# Designing a minibinder against allophanate hydrolase 2 subunit 2

How does a small helical protein grip a surface made mostly of loops? This site on allophanate hydrolase 2 subunit 2, from Flavobacteriaceae, mixes nonpolar proline and isoleucine with exposed backbone and charges of both signs. A binder has to cover the greasy parts without leaving polar groups buried and unpaired.

Target sequence, possibly a single domain: MEVYVGPEFENLTDAQQKKLLSIRFTISNNNSRMGYQLNENFQNNLEAIITGPVIPGTVQLTPSGKLIVLMRDCQTTGGYPRVLQLSETAINSLSQKYTGQAISFKLSK

Starting 67-residue binder: NNDDAAVKSPKFRKALKQFAASMRLLKPMPDTETNRRYMREHLNFYLKKFKGPKQRALIIAIYKKYQ

Folding the sequences together gives this model.
Amino acid sequence: MEVYVGPEFENLTDAQQKKLLSIRFTISNNNSRMGYQLNENFQNNLEAIITGPVIPGTVQLTPSGKLIVLMRDCQTTGGYPRVLQLSETAINSLSQKYTGQAISFKLSK
Amino acid sequence: NNDDAAVKSPKFRKALKQFAASMRLLKPMPDTETNRRYMREHLNFYLKKFKGPKQRALIIAIYKKYQ
Repeated sequence: MEVYVGPEFENLTDAQQKKLLSIRFTISNNNSRMGYQLNENFQNNLEAIITGPVIPGTVQLTPSGKLIVLMRDCQTTGGYPRVLQLSETAINSLSQKYTGQAISFKLSK
Repeated sequence: NNDDAAVKSPKFRKALKQFAASMRLLKPMPDTETNRRYMREHLNFYLKKFKGPKQRALIIAIYKKYQ
């Protein structure tokens, strides 16, 4: 999945940044046009952000370690750290995938 | 005055940093109508949330920096 660095990516440690871009994640049963939750828990030390706008393709990482990829029918605001942003092509590719399929993130730059 | 105090509030300063970070994300993305709409939606969200004249001037200045 082609991604841009999200606004809160820089708040991850170097090790966390490398791990986020190297892990093979799997799509959970919680997937829809609103969002795709990934099965693997991602430990982090990020804090919630002030509620603000979110867009389709935003990858949210909760302080509890959940990864959620916002999709075309997603909410318009959120308060979770935004660690990555899927490209338009990556959003379309993800929408065609099923529960249990593997994905990984690759920086566009 | 109240406008000077408003720009110093921790909530506003944190939101302003967060808005700037969002503009830094959106700027390198492809220059499409969809991505231009997202930038305007971010601008409009923060202009609705903060009504102080100096607050709004700072929000607009950040938006213009990334145009």

All structures and binding outcomes here were computed predictions, and none was checked by experiment. Each step made one or two replacements in the incumbent, the best design up to that point.

## 1. Phe45 to His

Replacing the binder's Phe45 with His sent computed binding far down. From helix 3, Phe45 had rested against the target's Gly52, Pro53 and Thr77, whereas the variant could not be placed reliably. Histidine's smaller, more polar ring probably made a poor cover for this patch.

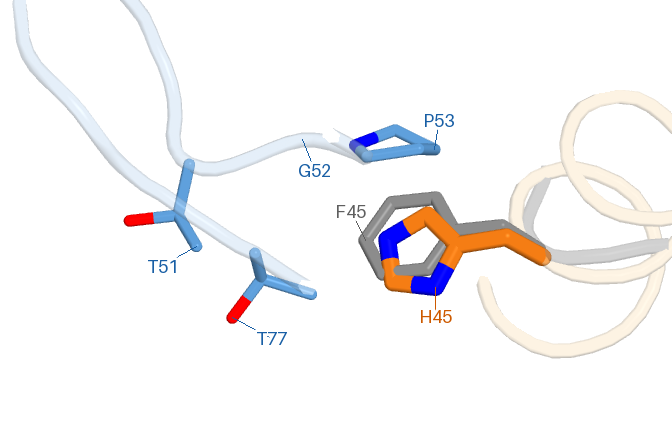
Phe45 to His, overlaid on the earlier pose near target Thr51, Gly52, Pro53 and Thr77, with the old side chain gray, the new one orange and target residues blue. Only one of the repeated predictions is pictured each time, with dashes for its possible hydrogen bonds; the text follows the consensus of the predictions, so the two can differ.

## 2. Tyr38 to Val and Phe45 to Ile

With Tyr38 changed to Val and Phe45 to Ile, the design scored far below the incumbent. Tyr38, also in helix 3, had lain against the target's Ile55 and Pro56. No dependable pose remained. Trading two rings for shorter, branched side chains may have left gaps, but the blame could not be divided.

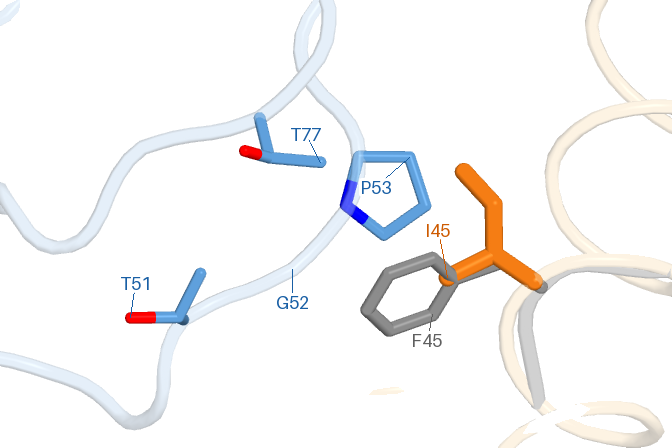
Phe45 to Ile, superposed on the earlier pose beside target Thr51, Gly52, Pro53 and Thr77.

## 3. Ser22 to Glu

Computed binding went up when Ser22, in helix 2, became Glu. Serine had hydrogen-bonded to the target's Arg82. Glutamate formed a salt bridge with it and packed against both Arg82 and target Pro7, so added charge and reach plausibly helped.

Elsewhere, the binder's Lys14 gained a hydrogen bond to the backbone of target Ala48, while Tyr38 lost touch with Pro56. This design became the incumbent.

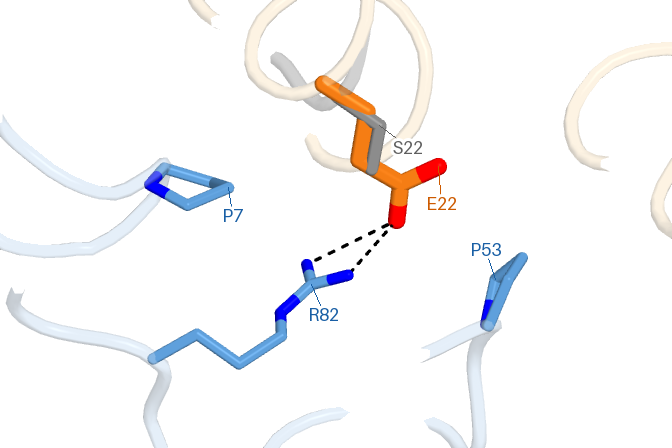
Ser22 to Glu, with target Pro7, Pro53 and Arg82.

## 4. Tyr38 to Arg

Changing Tyr38 to Arg gave a design that scored below the incumbent. Arginine kept tyrosine's contact with target Ile55 and added a salt bridge to target Glu88. Those contacts did not explain the decline, and the replacement was set aside.

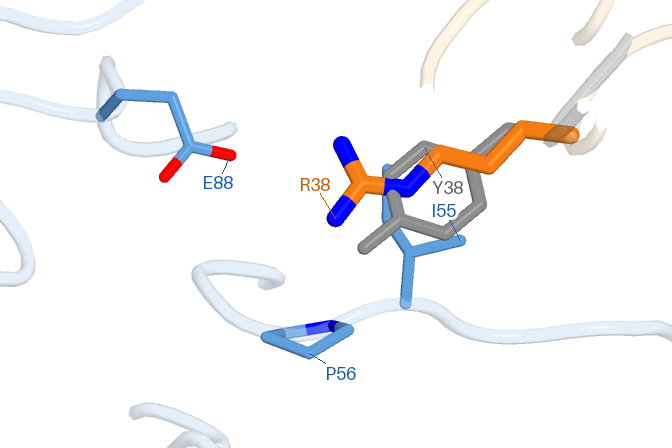
Tyr38 to Arg, with target Ile55, Pro56 and Glu88.

## 5. Gln18 to Lys and Phe45 to Trp

Gln18 to Lys, together with Phe45 to Trp, brought computed binding down sharply. In helix 2, Gln18 had nestled against the target's Ile49 and Ile50 and hydrogen-bonded to the Ile50 backbone. Phe45 had covered target Thr51, Gly52, Pro53 and Thr77. The variant's placement was uncertain, and either the new charge or the larger ring could have been responsible.

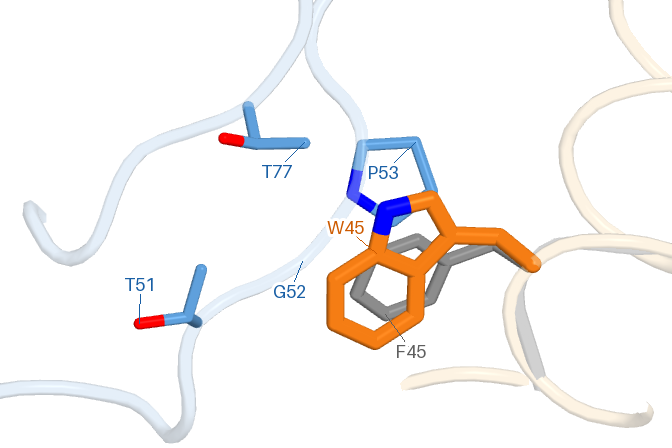
Phe45 to Trp, laid over the earlier pose near target Thr51, Gly52, Pro53 and Thr77.

## 6. Phe45 to Leu

The Phe45 to Leu variant scored far below the incumbent. Phenylalanine's packing on the target's Thr51 to Pro53 stretch and Thr77 gave way to an unreliable pose. Since leucine is also nonpolar, greasiness alone seemed insufficient. A flat aromatic face suits glycine and proline, letting the backbone and proline ring lie close against it.

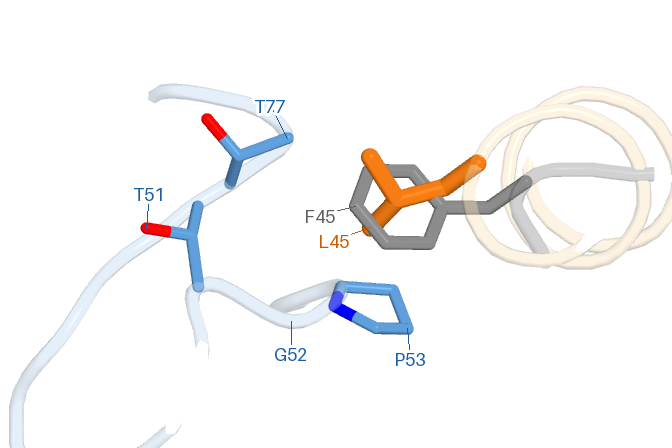
Phe45 to Leu, with target Thr51, Gly52, Pro53 and Thr77.

## 7. Gln18 to Met

Swapping Gln18 for Met drove computed binding steeply down, and no trustworthy pose emerged. Methionine is similar in size and could in principle pack on the target's Ile49 and Ile50, but it lacks glutamine's amide. That suggested the hydrogen bond to the Ile50 backbone mattered.

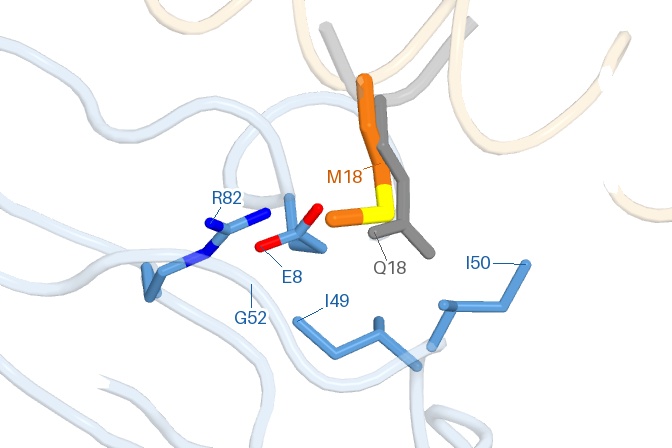
Gln18 to Met, with target Glu8, Ile49, Ile50, Gly52 and Arg82.

## 8. Gln18 to Glu and Glu22 to Arg

Combining Gln18 to Glu with Glu22 to Arg left the design scoring far below the incumbent. It had no convincing placement. Glutamate lacks the donor group that Gln18 could offer the target's Ile50 backbone, and Arg22 would put a positive charge where Glu22 had paired with target Arg82. Either or both might have caused the loss.

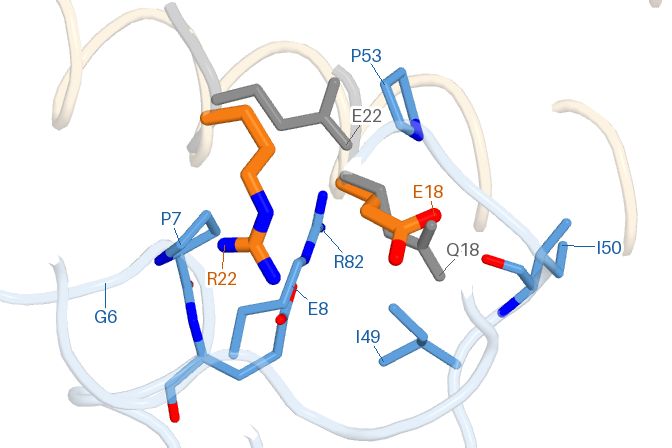
Gln18 to Glu and Glu22 to Arg, overlaid on the earlier pose among target Gly6, Pro7, Glu8, Ile49, Ile50, Pro53 and Arg82.

## 9. Lys14 to Gly

Computed binding went down with Lys14 replaced by Gly. This helix 2 lysine had leaned on target Ile50 and hydrogen-bonded to the Ala48 backbone, while glycine only grazed Ile50. A new hydrogen bond from the binder's Lys49 to the target's Thr51 backbone evidently did not compensate. Glycine may also have loosened the helix.

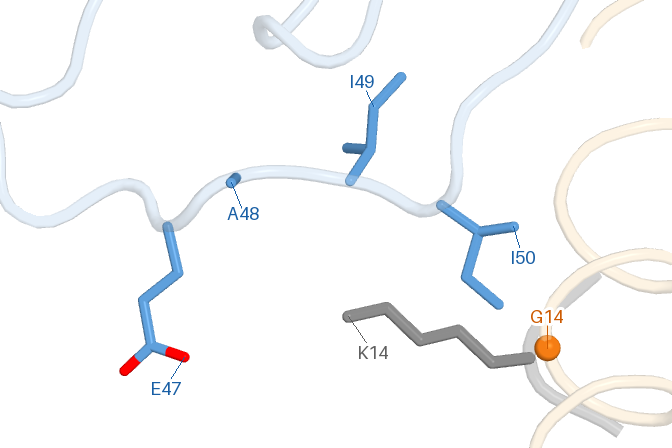
Lys14 to Gly, with target Glu47, Ala48, Ile49 and Ile50.

## 10. Glu22 to Asp

Shortening Glu22 to Asp took computed binding a long way down. The charge was unchanged, yet the variant had no credible pose. With one methylene fewer, aspartate probably could not reproduce glutamate's packing on target Pro7 and salt bridge to Arg82. It is also less favorable in helices.

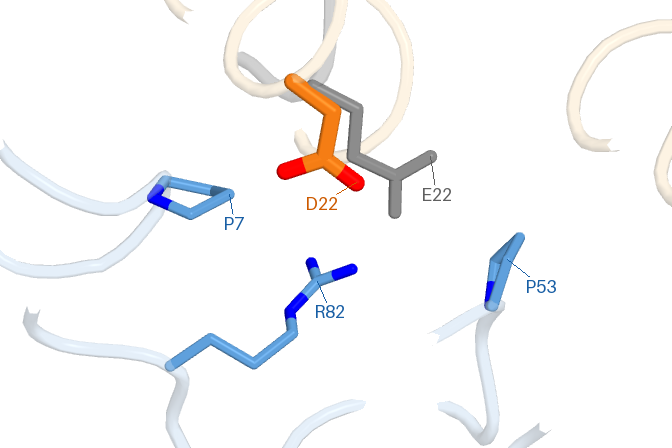
Glu22 to Asp, superposed on the earlier pose near target Pro7, Pro53 and Arg82.

## 11. Ala15 to Val and His42 to Val

A design carrying Ala15 to Val and His42 to Val scored far below the incumbent. In helix 2, Val15 packed on target Ile50, which alanine had only brushed. In helix 3, Val42 retained histidine's contact with target Pro53.

The binder's Tyr38 regained Pro56, but Lys14 lost its bond to Ala48 and Phe45 lost contact with Thr51. The valines may have shifted the fit or strained their helices, though neither was tested alone.

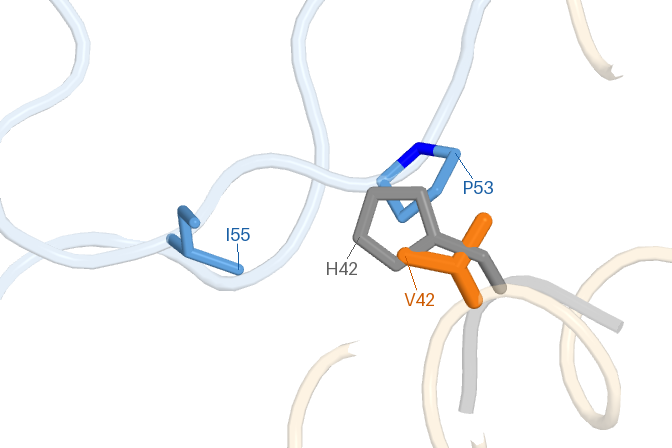
His42 to Val, with target Pro53 and Ile55.

## 12. Gln18 to Trp and Tyr38 to Trp

Putting Trp in place of both Gln18 and Tyr38 sent computed binding far down. The original residues had touched the target's Ile49 and Ile50, and Ile55, respectively, but the variant's position could not be established. Crowding or the missing glutamine amide were possible causes that this step could not separate.

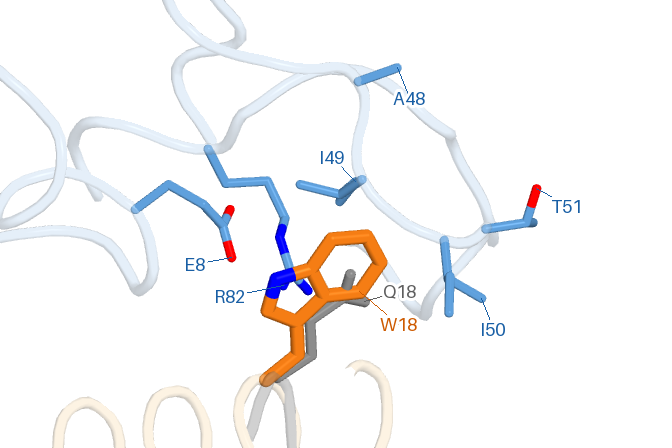
Gln18 to Trp, laid over the earlier pose near target Glu8, Ala48, Ile49, Ile50, Thr51 and Arg82.

## 13. Glu22 to Gln

With Glu22 turned into Gln, the design scored far below the incumbent. Glutamine still packed on target Pro7, but a hydrogen bond replaced the salt bridge and packing with Arg82. Aspartate had kept the charge and glutamine the length, so this position appeared to need both.

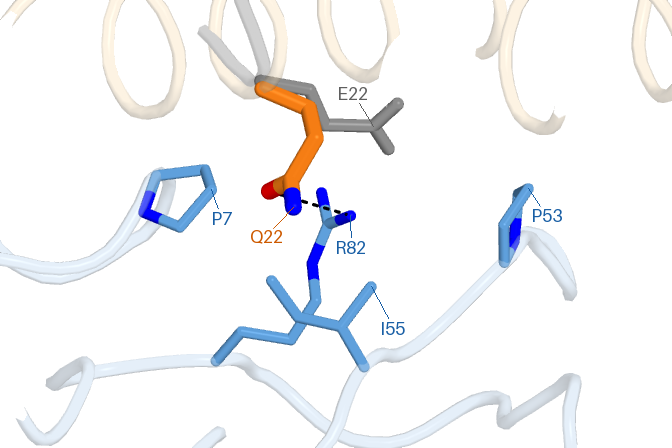
Glu22 to Gln, with target Pro7, Pro53, Ile55 and Arg82.

## 14. Pro28 to Ser and Tyr38 to Arg

Pro28 to Ser, paired with Tyr38 to Arg, sent computed binding far up. At the end of helix 2, serine made only glancing contact with target Tyr4, as proline had. Arg38 kept the packing on target Ile55 and formed a salt bridge with Glu88, although it also sat near the like charge of target Arg72.

The contacts did not account for the gain. Arg38 alone had scored below the same incumbent in step 4, so Ser28 mattered here, perhaps by relaxing the backbone. Whether it would have helped without Arg38 was untested. Both replacements were carried forward in the new incumbent.

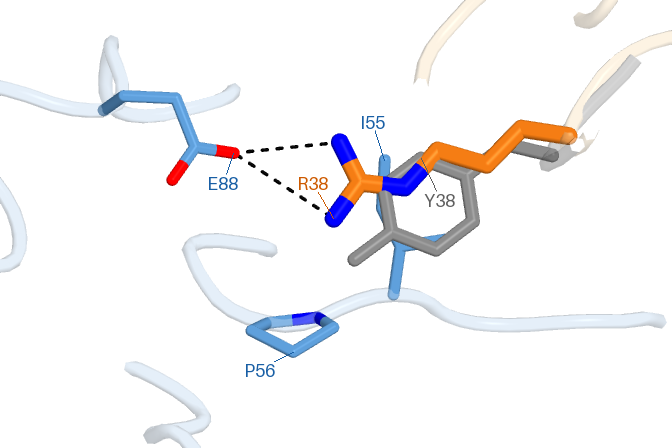
Tyr38 to Arg, with target Ile55, Pro56 and Glu88.

## 15. Ala21 to Arg

Computed binding went down heavily when Ala21, in helix 2, became Arg. Alanine's methyl group had sat against the target's Pro7, and the variant yielded no reliable pose. Despite the acidic target residues nearby, there was probably too little room for a long, charged side chain.

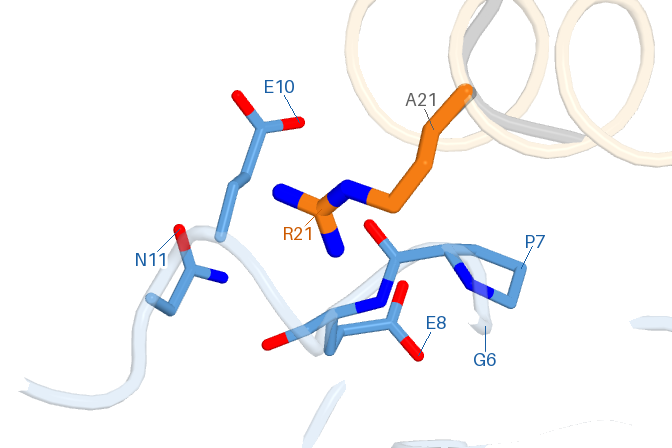
Ala21 to Arg, overlaid on the earlier pose near target Gly6, Pro7, Glu8, Glu10 and Asn11.

## 16. Phe45 to Tyr and Lys49 to Val

Phe45 to Tyr with Lys49 to Val, both in helix 3, scored about level with the incumbent. Tyrosine preserved the packing on target Thr51, Gly52, Pro53 and Thr77 and added a hydrogen bond to the Thr51 backbone. Lys49 had only skimmed target Ile50 and Thr51, and valine made no lasting contact. The binder's Lys11 also lost its packing on Ile50.

Keeping the six-membered ring apparently preserved the fit, though opposing effects could have cancelled. The incumbent stayed.

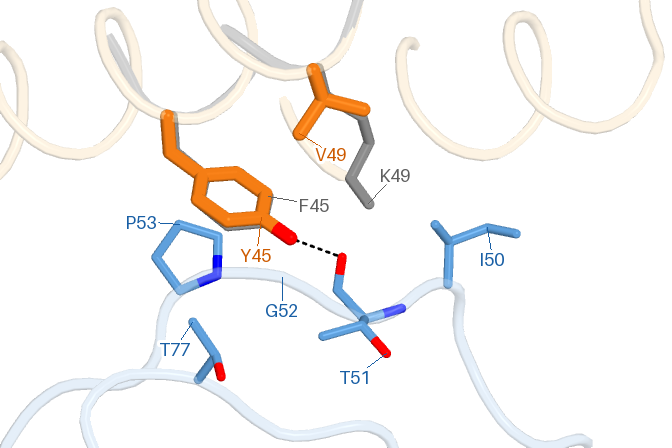
Phe45 to Tyr and Lys49 to Val, with target Ile50, Thr51, Gly52, Pro53 and Thr77.

## What this target wants from a binder

The best design came from step 14 and carried Ser22 to Glu, Pro28 to Ser and Tyr38 to Arg. It scored far above the start, with a confidently predicted interface.

Final sequence: NNDDAAVKSPKFRKALKQFAAEMRLLKSMPDTETNRRRMREHLNFYLKKFKGPKQRALIIAIYKKYQ

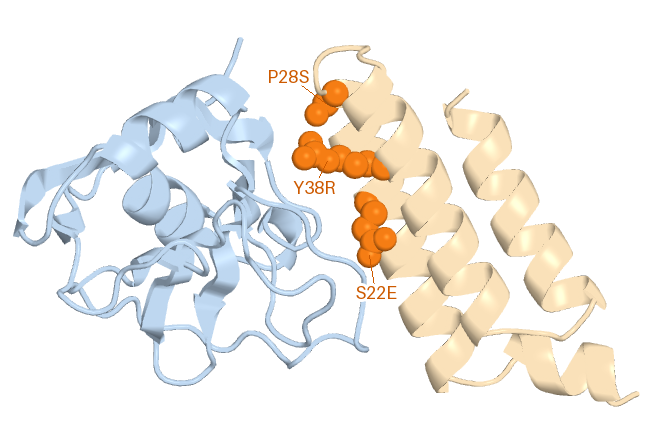
The whole final complex, with the target pale blue, the binder pale orange and side chains that differ from the start as orange spheres.

On the binder's helix 2, the predictions favored Glu22 for its reach and charge against target Arg82, and a small Ala21 against Pro7. They also favored Gln18 and Lys14, which combined packing on the target's Ile49 and Ile50 with hydrogen bonds to loop backbone.

On helix 3, they favored a six-membered aromatic ring at position 45 over target Gly52 and Pro53, which the binder's His42 and Tyr46 helped cover. Arg38, facing target Glu88, was favored only alongside Ser28. Other modelled contacts were never probed directly, including binder Arg24 with target Glu10, and binder Leu25 and Met29 with target Gln85.

The predictions argued against His or Leu at binder position 45, Met at 18, Asp or Gln at 22, Arg at 21 and Gly at 14. They also cautioned against judging a replacement by one attractive contact, since a new salt bridge or hydrogen bond did not always raise computed binding.